The surface covered by this nanobody lay across several strands of its target, a DUF6527 family protein from Pseudomonadota, and reached into the surrounding loops. It was chemically mixed, with tryptophan, methionine and leucine side chains set among acidic residues and a few basic ones.

Target sequence: MLPPRRITIVEADTPPLRLPWRNLVLAREGNEDWAVAFRCPCGCGTRLELMVLQEVKPNWSISIEQGGRPTLSPSIWLKSGCKSHFWLRNGKVIWI

Starting nanobody: QVQLVETGGGLVQPGGSLRLSCTASGFTISNYATNWVRQAPGKGLEWLSGISGGSGIPYYADSVKGRFTISRDNAKNTLYLQMNSLQPDDTAVYFCARGRFPYRIGKEDYWGQGTQVTVSS

A model of the two together, with the target as the first chain:
Amino acid sequence: MLPPRRITIVEADTPPLRLPWRNLVLAREGNEDWAVAFRCPCGCGTRLELMVLQEVKPNWSISIEQGGRPTLSPSIWLKSGCKSHFWLRNGKVIWI
Amino acid sequence: QVQLVETGGGLVQPGGSLRLSCTASGFTISNYATNWVRQAPGKGLEWLSGISGGSGIPYYADSVKGRFTISRDNAKNTLYLQMNSLQPDDTAVYFCARGRFPYRIGKEDYWGQGTQVTVSS
């Protein structure tokens, strides 16, 4: 069983091009969260960039639980490619 | 050589629709974020919509959500913006731009020449 995924914060308005294997990166500039980036958990390698800015649609909310474990709301549903549909809760992927 | 060319602008009556196209050359459009940005007369640049690379997730500014639809045809290497319910204050030059992020103004590395959209009776 793999450990829960973790999120790291980079001081930038853009997530890095190079992403960790399993973990997530949150781009935060000052007090403003911009986006969360990570590789699709299905294993297809697709870079996901989820906007957490409230003024764009769709957007996600991010909370960082104990141990640096992320929760994203709502679910992530890719409408093309691998079409993965999942929740990320407390660092764990829950497939739908 | 990287190039973006917008087409589909023109004159339309209030409440009307237009579809803009942006044809990319010199790169594969699905490898980058691509955006629609407009500039109304005497105003600054306004980000409208973007589509992420790889995953193709579309994003919209609140000002255009529900009226505009971004899409991408990877086989034609082309980005689209379907604009409905157009109003006079949508009058602007519309640009497509390539970047790494689907909502950046000022961080895009290549821009098209723009296409004029005029909403007037």

Every structure here was modeled, and every verdict on binding is a prediction drawn from those models, with nothing measured. Residues are numbered sequentially along each chain, without an antibody numbering scheme. Each substitution was made on the running best, initially the starting nanobody, which the model could not place reliably on the target.

The first design changed Y to R at position 59, in the binding loop CDR2, and by the model's reckoning it was a weaker binder than the running best. An aromatic ring gave way to a flexible, positive side chain, but neither version docked clearly enough to show why that mattered.

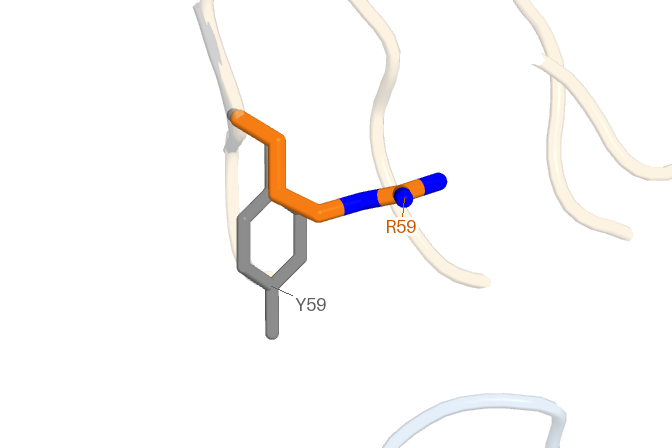
Y to R at position 59, with the old binder laid onto the new pose, the old side chain gray and the new one orange; target residues, blue in the close-ups, are too distant to appear here. Dashes in these pictures mark polar contacts in a single prediction; the text goes by what most predictions agree on, which may be fewer bonds.

Once F to Y at position 101 was introduced in CDR3, predicted binding weakened. The substitution added only a hydroxyl, and with the pose still uncertain, no contact could account for the cost.

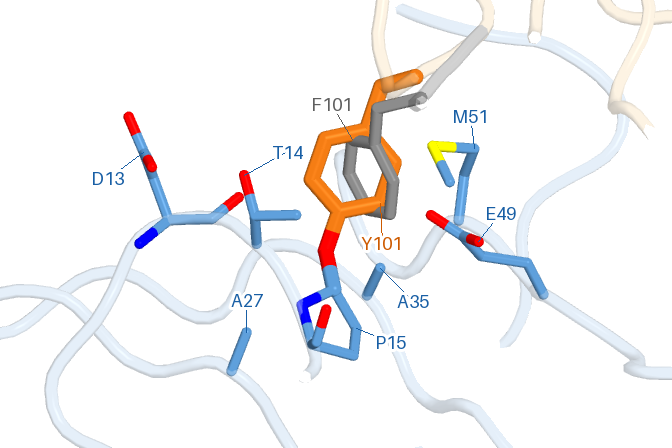
F to Y at position 101, with target residues including D13, T14, E49 and M51.

With R to G at position 100 installed, the nanobody was expected to bind about as well as the running best. Removing this CDR3 side chain left the placement unresolved, and the substitution was not kept.

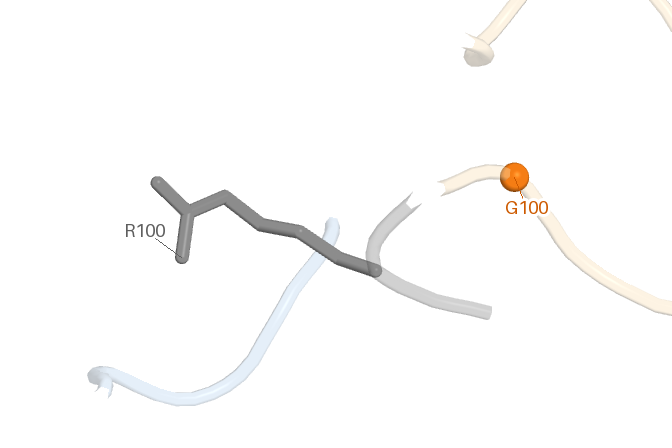
R to G at position 100, with the old binder laid onto the new pose and no target residue near enough to draw.

The complex bearing F to H at position 101 was predicted to be looser. Again there were no trustworthy contacts, though histidine and tyrosine together suggested that this position disliked a more polar ring.

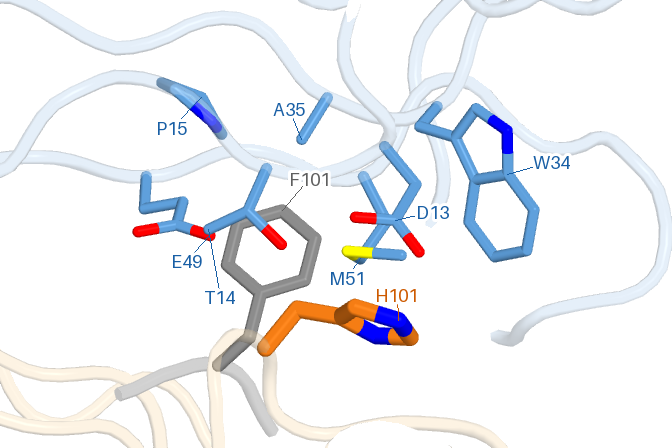
F to H at position 101, with target residues including D13, W34, E49 and M51.

After I to T at position 57, in CDR2, the nanobody was modeled as binding more loosely. Threonine kept the branched shape but was smaller and more polar. Its partners on the target could not be identified with confidence.

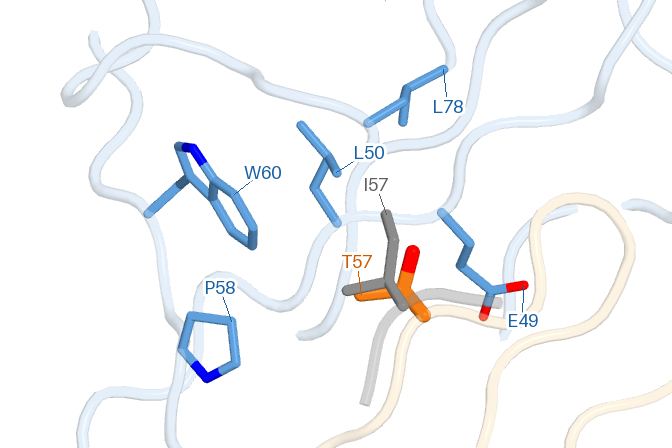
I to T at position 57, with target E49, L50, P58, W60 and L78.

The model judged I to M at position 57 about as good as the running best, so isoleucine stayed. The pose remained unsettled, but the contrast with threonine hinted that hydrophobic character mattered more here than exact shape.

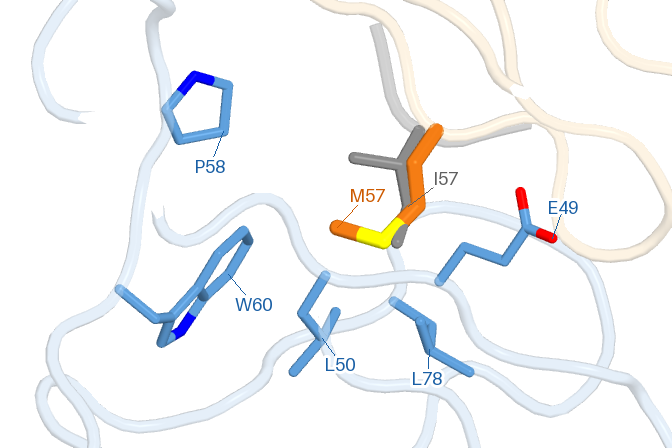
I to M at position 57, with target E49, L50, P58, W60 and L78.

Once S to P at position 55 was made, the nanobody became a weaker predicted binder. Proline restricts the backbone and removes its amide hydrogen, which may not have suited CDR2, although no dependable structure backed that reading.

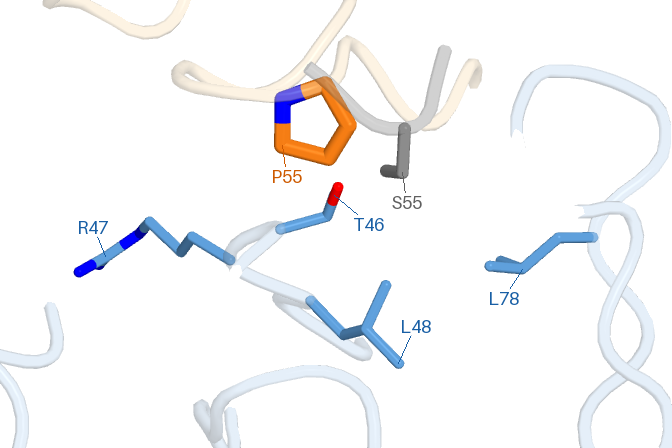
S to P at position 55, with target T46, R47, L48 and L78.

With I to N at position 57 in place, the design was computed to be an inferior binder. It also lacked a clear docking arrangement, but it fitted the pattern: both polar replacements had lost ground, while hydrophobic methionine had held level.

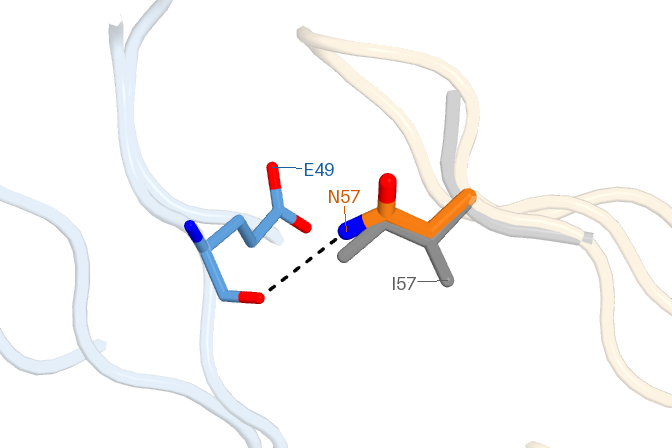
I to N at position 57, with target E49 and the old binder laid onto the new pose.

The complex with Y to L at position 59 was expected to be looser than with the running best. No reliable contacts explained this. Since arginine had also fallen short, tyrosine's ring or hydroxyl may have offered something both replacements lacked.

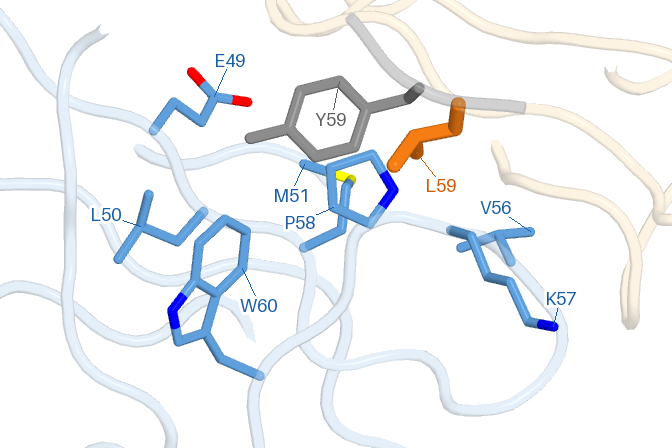
Y to L at position 59, with target residues including E49, M51, P58 and W60.

After Y to F at position 103, in CDR3, the nanobody was predicted to bind far more tightly, and this design became the running best. Removing a hydroxyl turned an uncertain placement into a credible one, in which the neighboring binder residues F101 and P102 rested against the target. F103 itself only grazed target M51, so its own contact hardly explained the gain. Perhaps the less polar ring helped the loop settle against a hydrophobic patch.

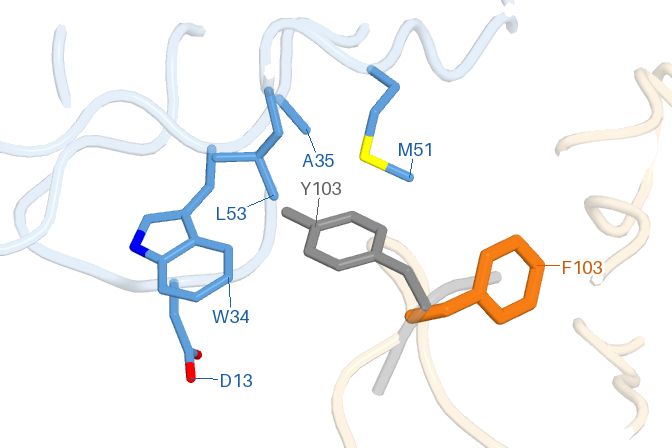
Y to F at position 103, with target D13, W34, A35, M51 and L53.

By the model's estimate, adding P to W at position 102 gave a weaker binder than the new running best. Proline had nestled against target T14, W34, A35 and M51, whereas the much larger tryptophan only brushed M51. Binder S55 gained hydrogen bonds to the backbone of target R47, but binder I57 and F101 lost their packing against target L78 and L50, respectively. The compact, rigid proline probably fitted this spot in a way a bulky ring could not.

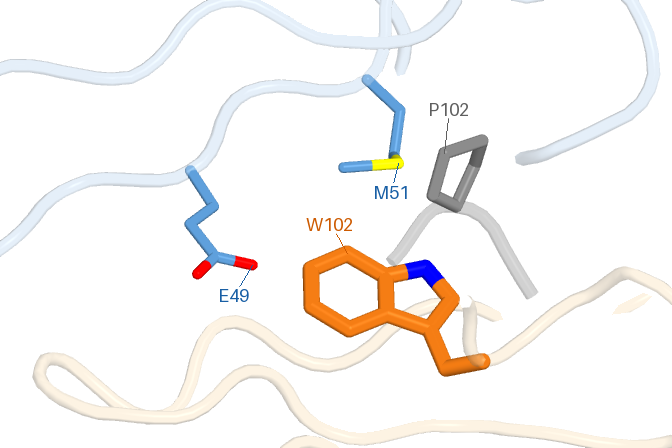
P to W at position 102, with target E49 and M51 and the old binder laid onto the new pose.

Once I to L at position 105 was introduced, predicted binding became far tighter, and the substitution joined F103 in the running best. Neither side chain at this CDR3 position touched the target consistently. Elsewhere, binder A33 now lay against target W34, binder S52 met target E49, and the backbone of binder G53 formed a hydrogen bond to that same glutamate. Binder F101 gave up contact with target A35, E49 and L50. Moving the side chain's branch point may have reshaped CDR3 and let the other loops sit closer.

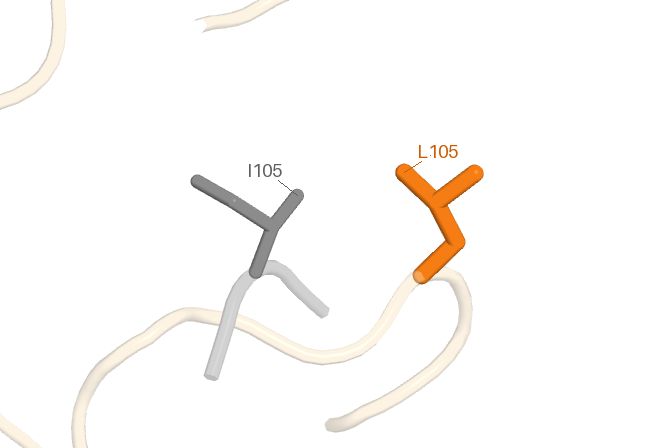
I to L at position 105, with the old binder laid onto the new pose and no target residue near enough to draw.

With S to A at position 52 installed in CDR2, the nanobody was an inferior binder in the model. Alanine touched target E49 as serine had, and binder R100 gained a salt bridge to target E29. However, target W34 lost its packing with binder A33 and F101, along with its hydrogen bond to the F101 backbone. The serine hydroxyl may have helped maintain the alignment that kept W34 engaged.

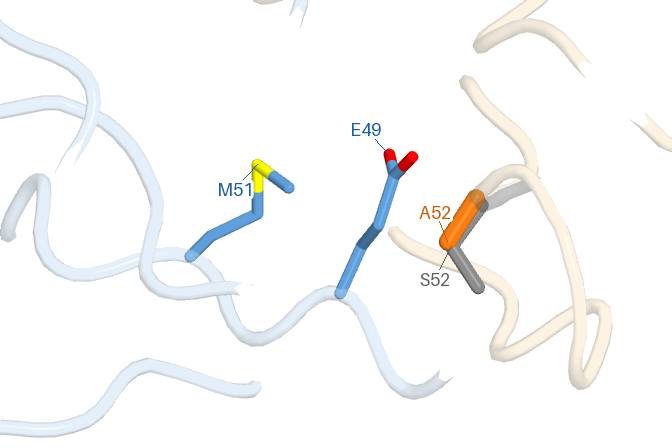
S to A at position 52, with target E49 and M51.

The complex carrying F to Q at position 101 was predicted to be far looser. Phenylalanine had pressed against target W34 and M51 while its backbone hydrogen-bonded to W34. With glutamine, the model no longer found a convincing pose. As the earlier tyrosine and histidine designs had hinted, a nonpolar ring seemed the best match here, plausibly because tryptophan and methionine both make good partners for an aromatic face.

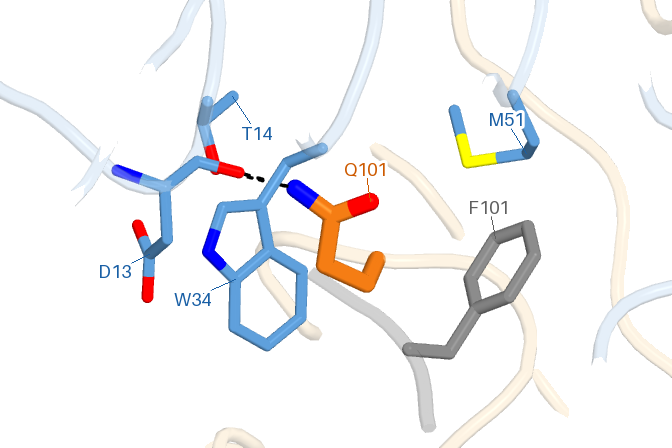
F to Q at position 101, with target D13, T14, W34 and M51.

After G to R at position 53, in CDR2, the nanobody was expected to bind far more loosely. Glycine had offered a backbone hydrogen bond to target E49. Arginine made a salt bridge with E49, hydrogen-bonded to the backbone of target P15 and lay against both E49 and target R47, bringing two positive charges close together. Binder K107 also gained a salt bridge to target D13. The price was the packing of binder A33 and S52 and the hydrogen bond between binder F101 and target W34. Bulk and charge repulsion probably outweighed the new attractions.

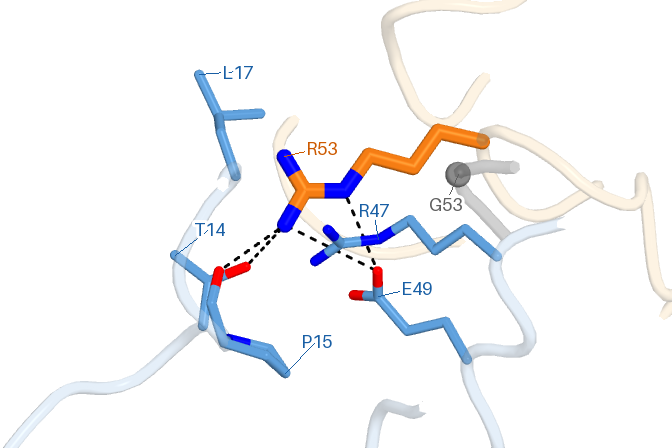
G to R at position 53, with target T14, P15, L17, R47 and E49.

By the model's reckoning, R to E at position 100 made a far weaker binder. Arginine had leaned on target D13 and W34 and formed a salt bridge with target E32, while glutamate held no consistent contact. The pose shifted, adding contacts such as binder K65 against target K57 but breaking those of binder A33, S52 and G53. Repulsion from the acidic patch was a likely cause. Glycine had been tolerated here, albeit in the poorly placed starting design, so reversing the charge may have cost more than removing it.

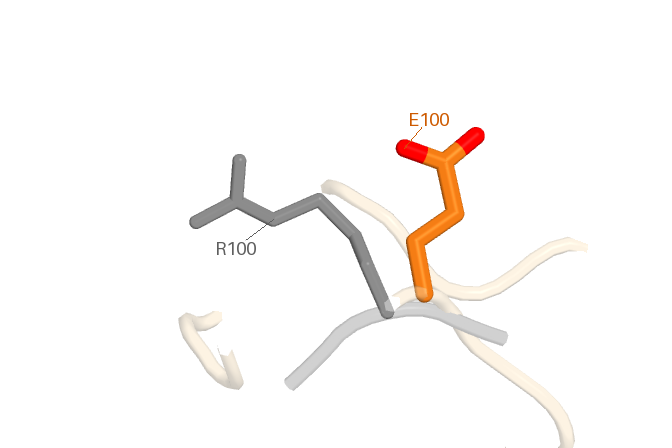
R to E at position 100, with the old binder laid onto the new pose and no target residue near enough to draw.

Once A to N at position 33 was made in CDR1, computed binding weakened. Alanine had sat against target W34, whereas asparagine hydrogen-bonded to target E49. CDR3 picked up contacts with target D13, W34 and L53, but binder S52 and G53 lost their hold on E49, and binder F101 lost its hydrogen bond to W34. The new polar group seemed to compete for a glutamate that CDR2 already served.

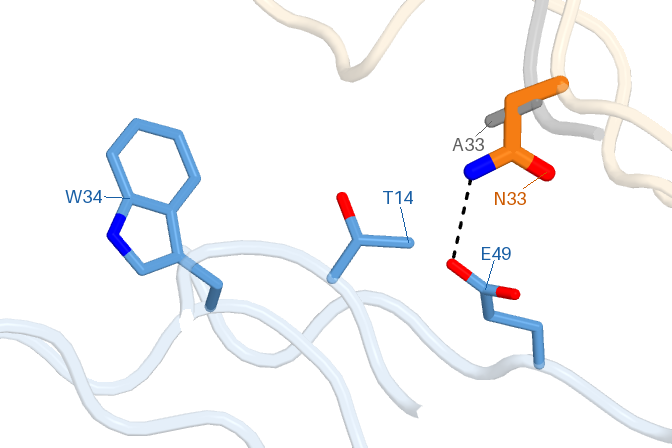
A to N at position 33, with target T14, W34 and E49.

With K to R at position 107 in place, the design was predicted to be an inferior binder. Arginine kept this CDR3 position's salt bridge to target E29 and added packing and a salt bridge with target D13. Yet binder D109 now sat near the similarly charged D13, and binder I57 came away from target L78. Those side effects may have cost more than the extra salt bridge earned.

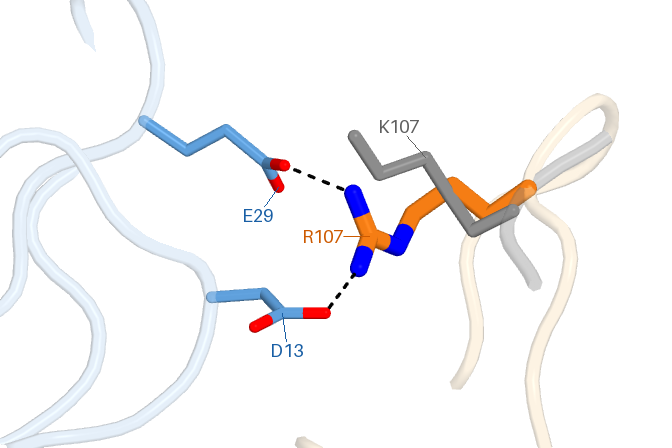
K to R at position 107, with target D13 and E29.

The complex bearing Y to W at position 59 was modeled as far looser. Tyrosine had hydrogen-bonded to the backbone of target E49 and M51 while fitting against target M51, P58 and W60. With tryptophan, the nanobody could no longer be placed reliably. Arginine, leucine and tryptophan had all done worse, suggesting that the site needed both a ring of tyrosine's size and the hydroxyl at its tip.

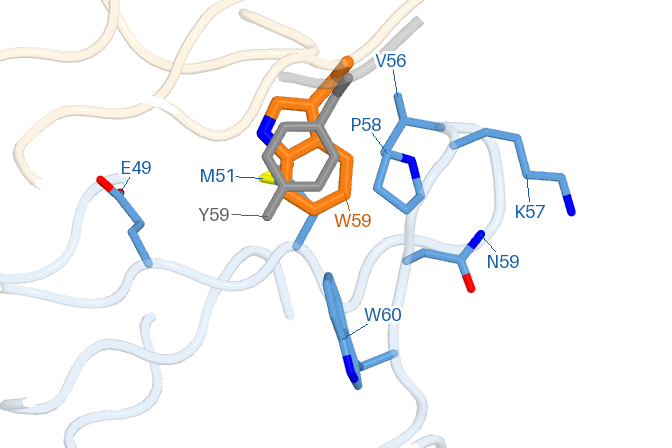
Y to W at position 59, with target residues including E49, M51, P58 and W60.

The best design overall carried two substitutions, Y to F at position 103 and I to L at position 105. It was predicted to bind far better than the starting nanobody, with moderate confidence in the modeled interface.

Final nanobody: QVQLVETGGGLVQPGGSLRLSCTASGFTISNYATNWVRQAPGKGLEWLSGISGGSGIPYYADSVKGRFTISRDNAKNTLYLQMNSLQPDDTAVYFCARGRFPFRLGKEDYWGQGTQVTVSS

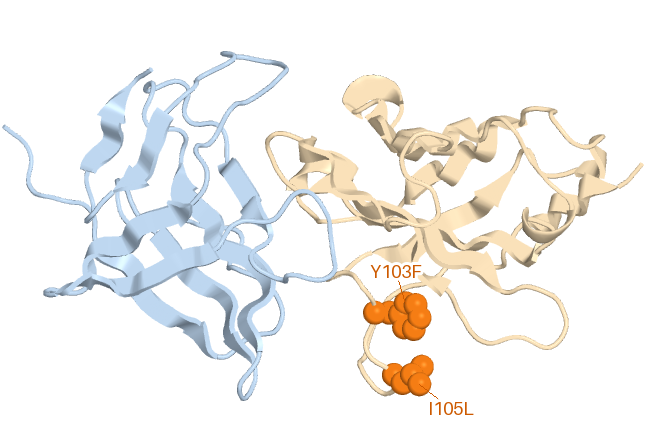
The whole final complex, with the target pale blue, the binder pale orange and the substituted side chains F103 and L105 as orange spheres.

Taken together, the predictions favored a binder that covered target W34 and M51 with well-fitted, largely nonpolar side chains. On the binder, that meant phenylalanine at 101, a small alanine at 33, and tyrosine at 59, which also hydrogen-bonded to the target backbone. They favored proline at 102, which ended up against target E55 and V56, and a hydrophobic residue at 57 beside target L78. Phenylalanine at 103 and leucine at 105 brought the large gains, apparently by indirect means.

Around that center, the predictions favored serine at 52 and glycine at 53 next to target E49, and serine over proline at 55, where the backbone paired with that of target R47. Opposite charges completed the modeled interface, with binder R100 and R104 meeting target E32 and binder K107 meeting target E29. The framework added untested contacts, from binder W47 to target V56 and from binder Y60 and D62 to target K57.

The predictions argued against a negative charge at binder position 100, more polar side chains at 33, 57 or 101, and added bulk at 53, 59 or 102. They also gave little reason to chase a new salt bridge or hydrogen bond when it disturbed the existing contacts with target W34, E49 or L78.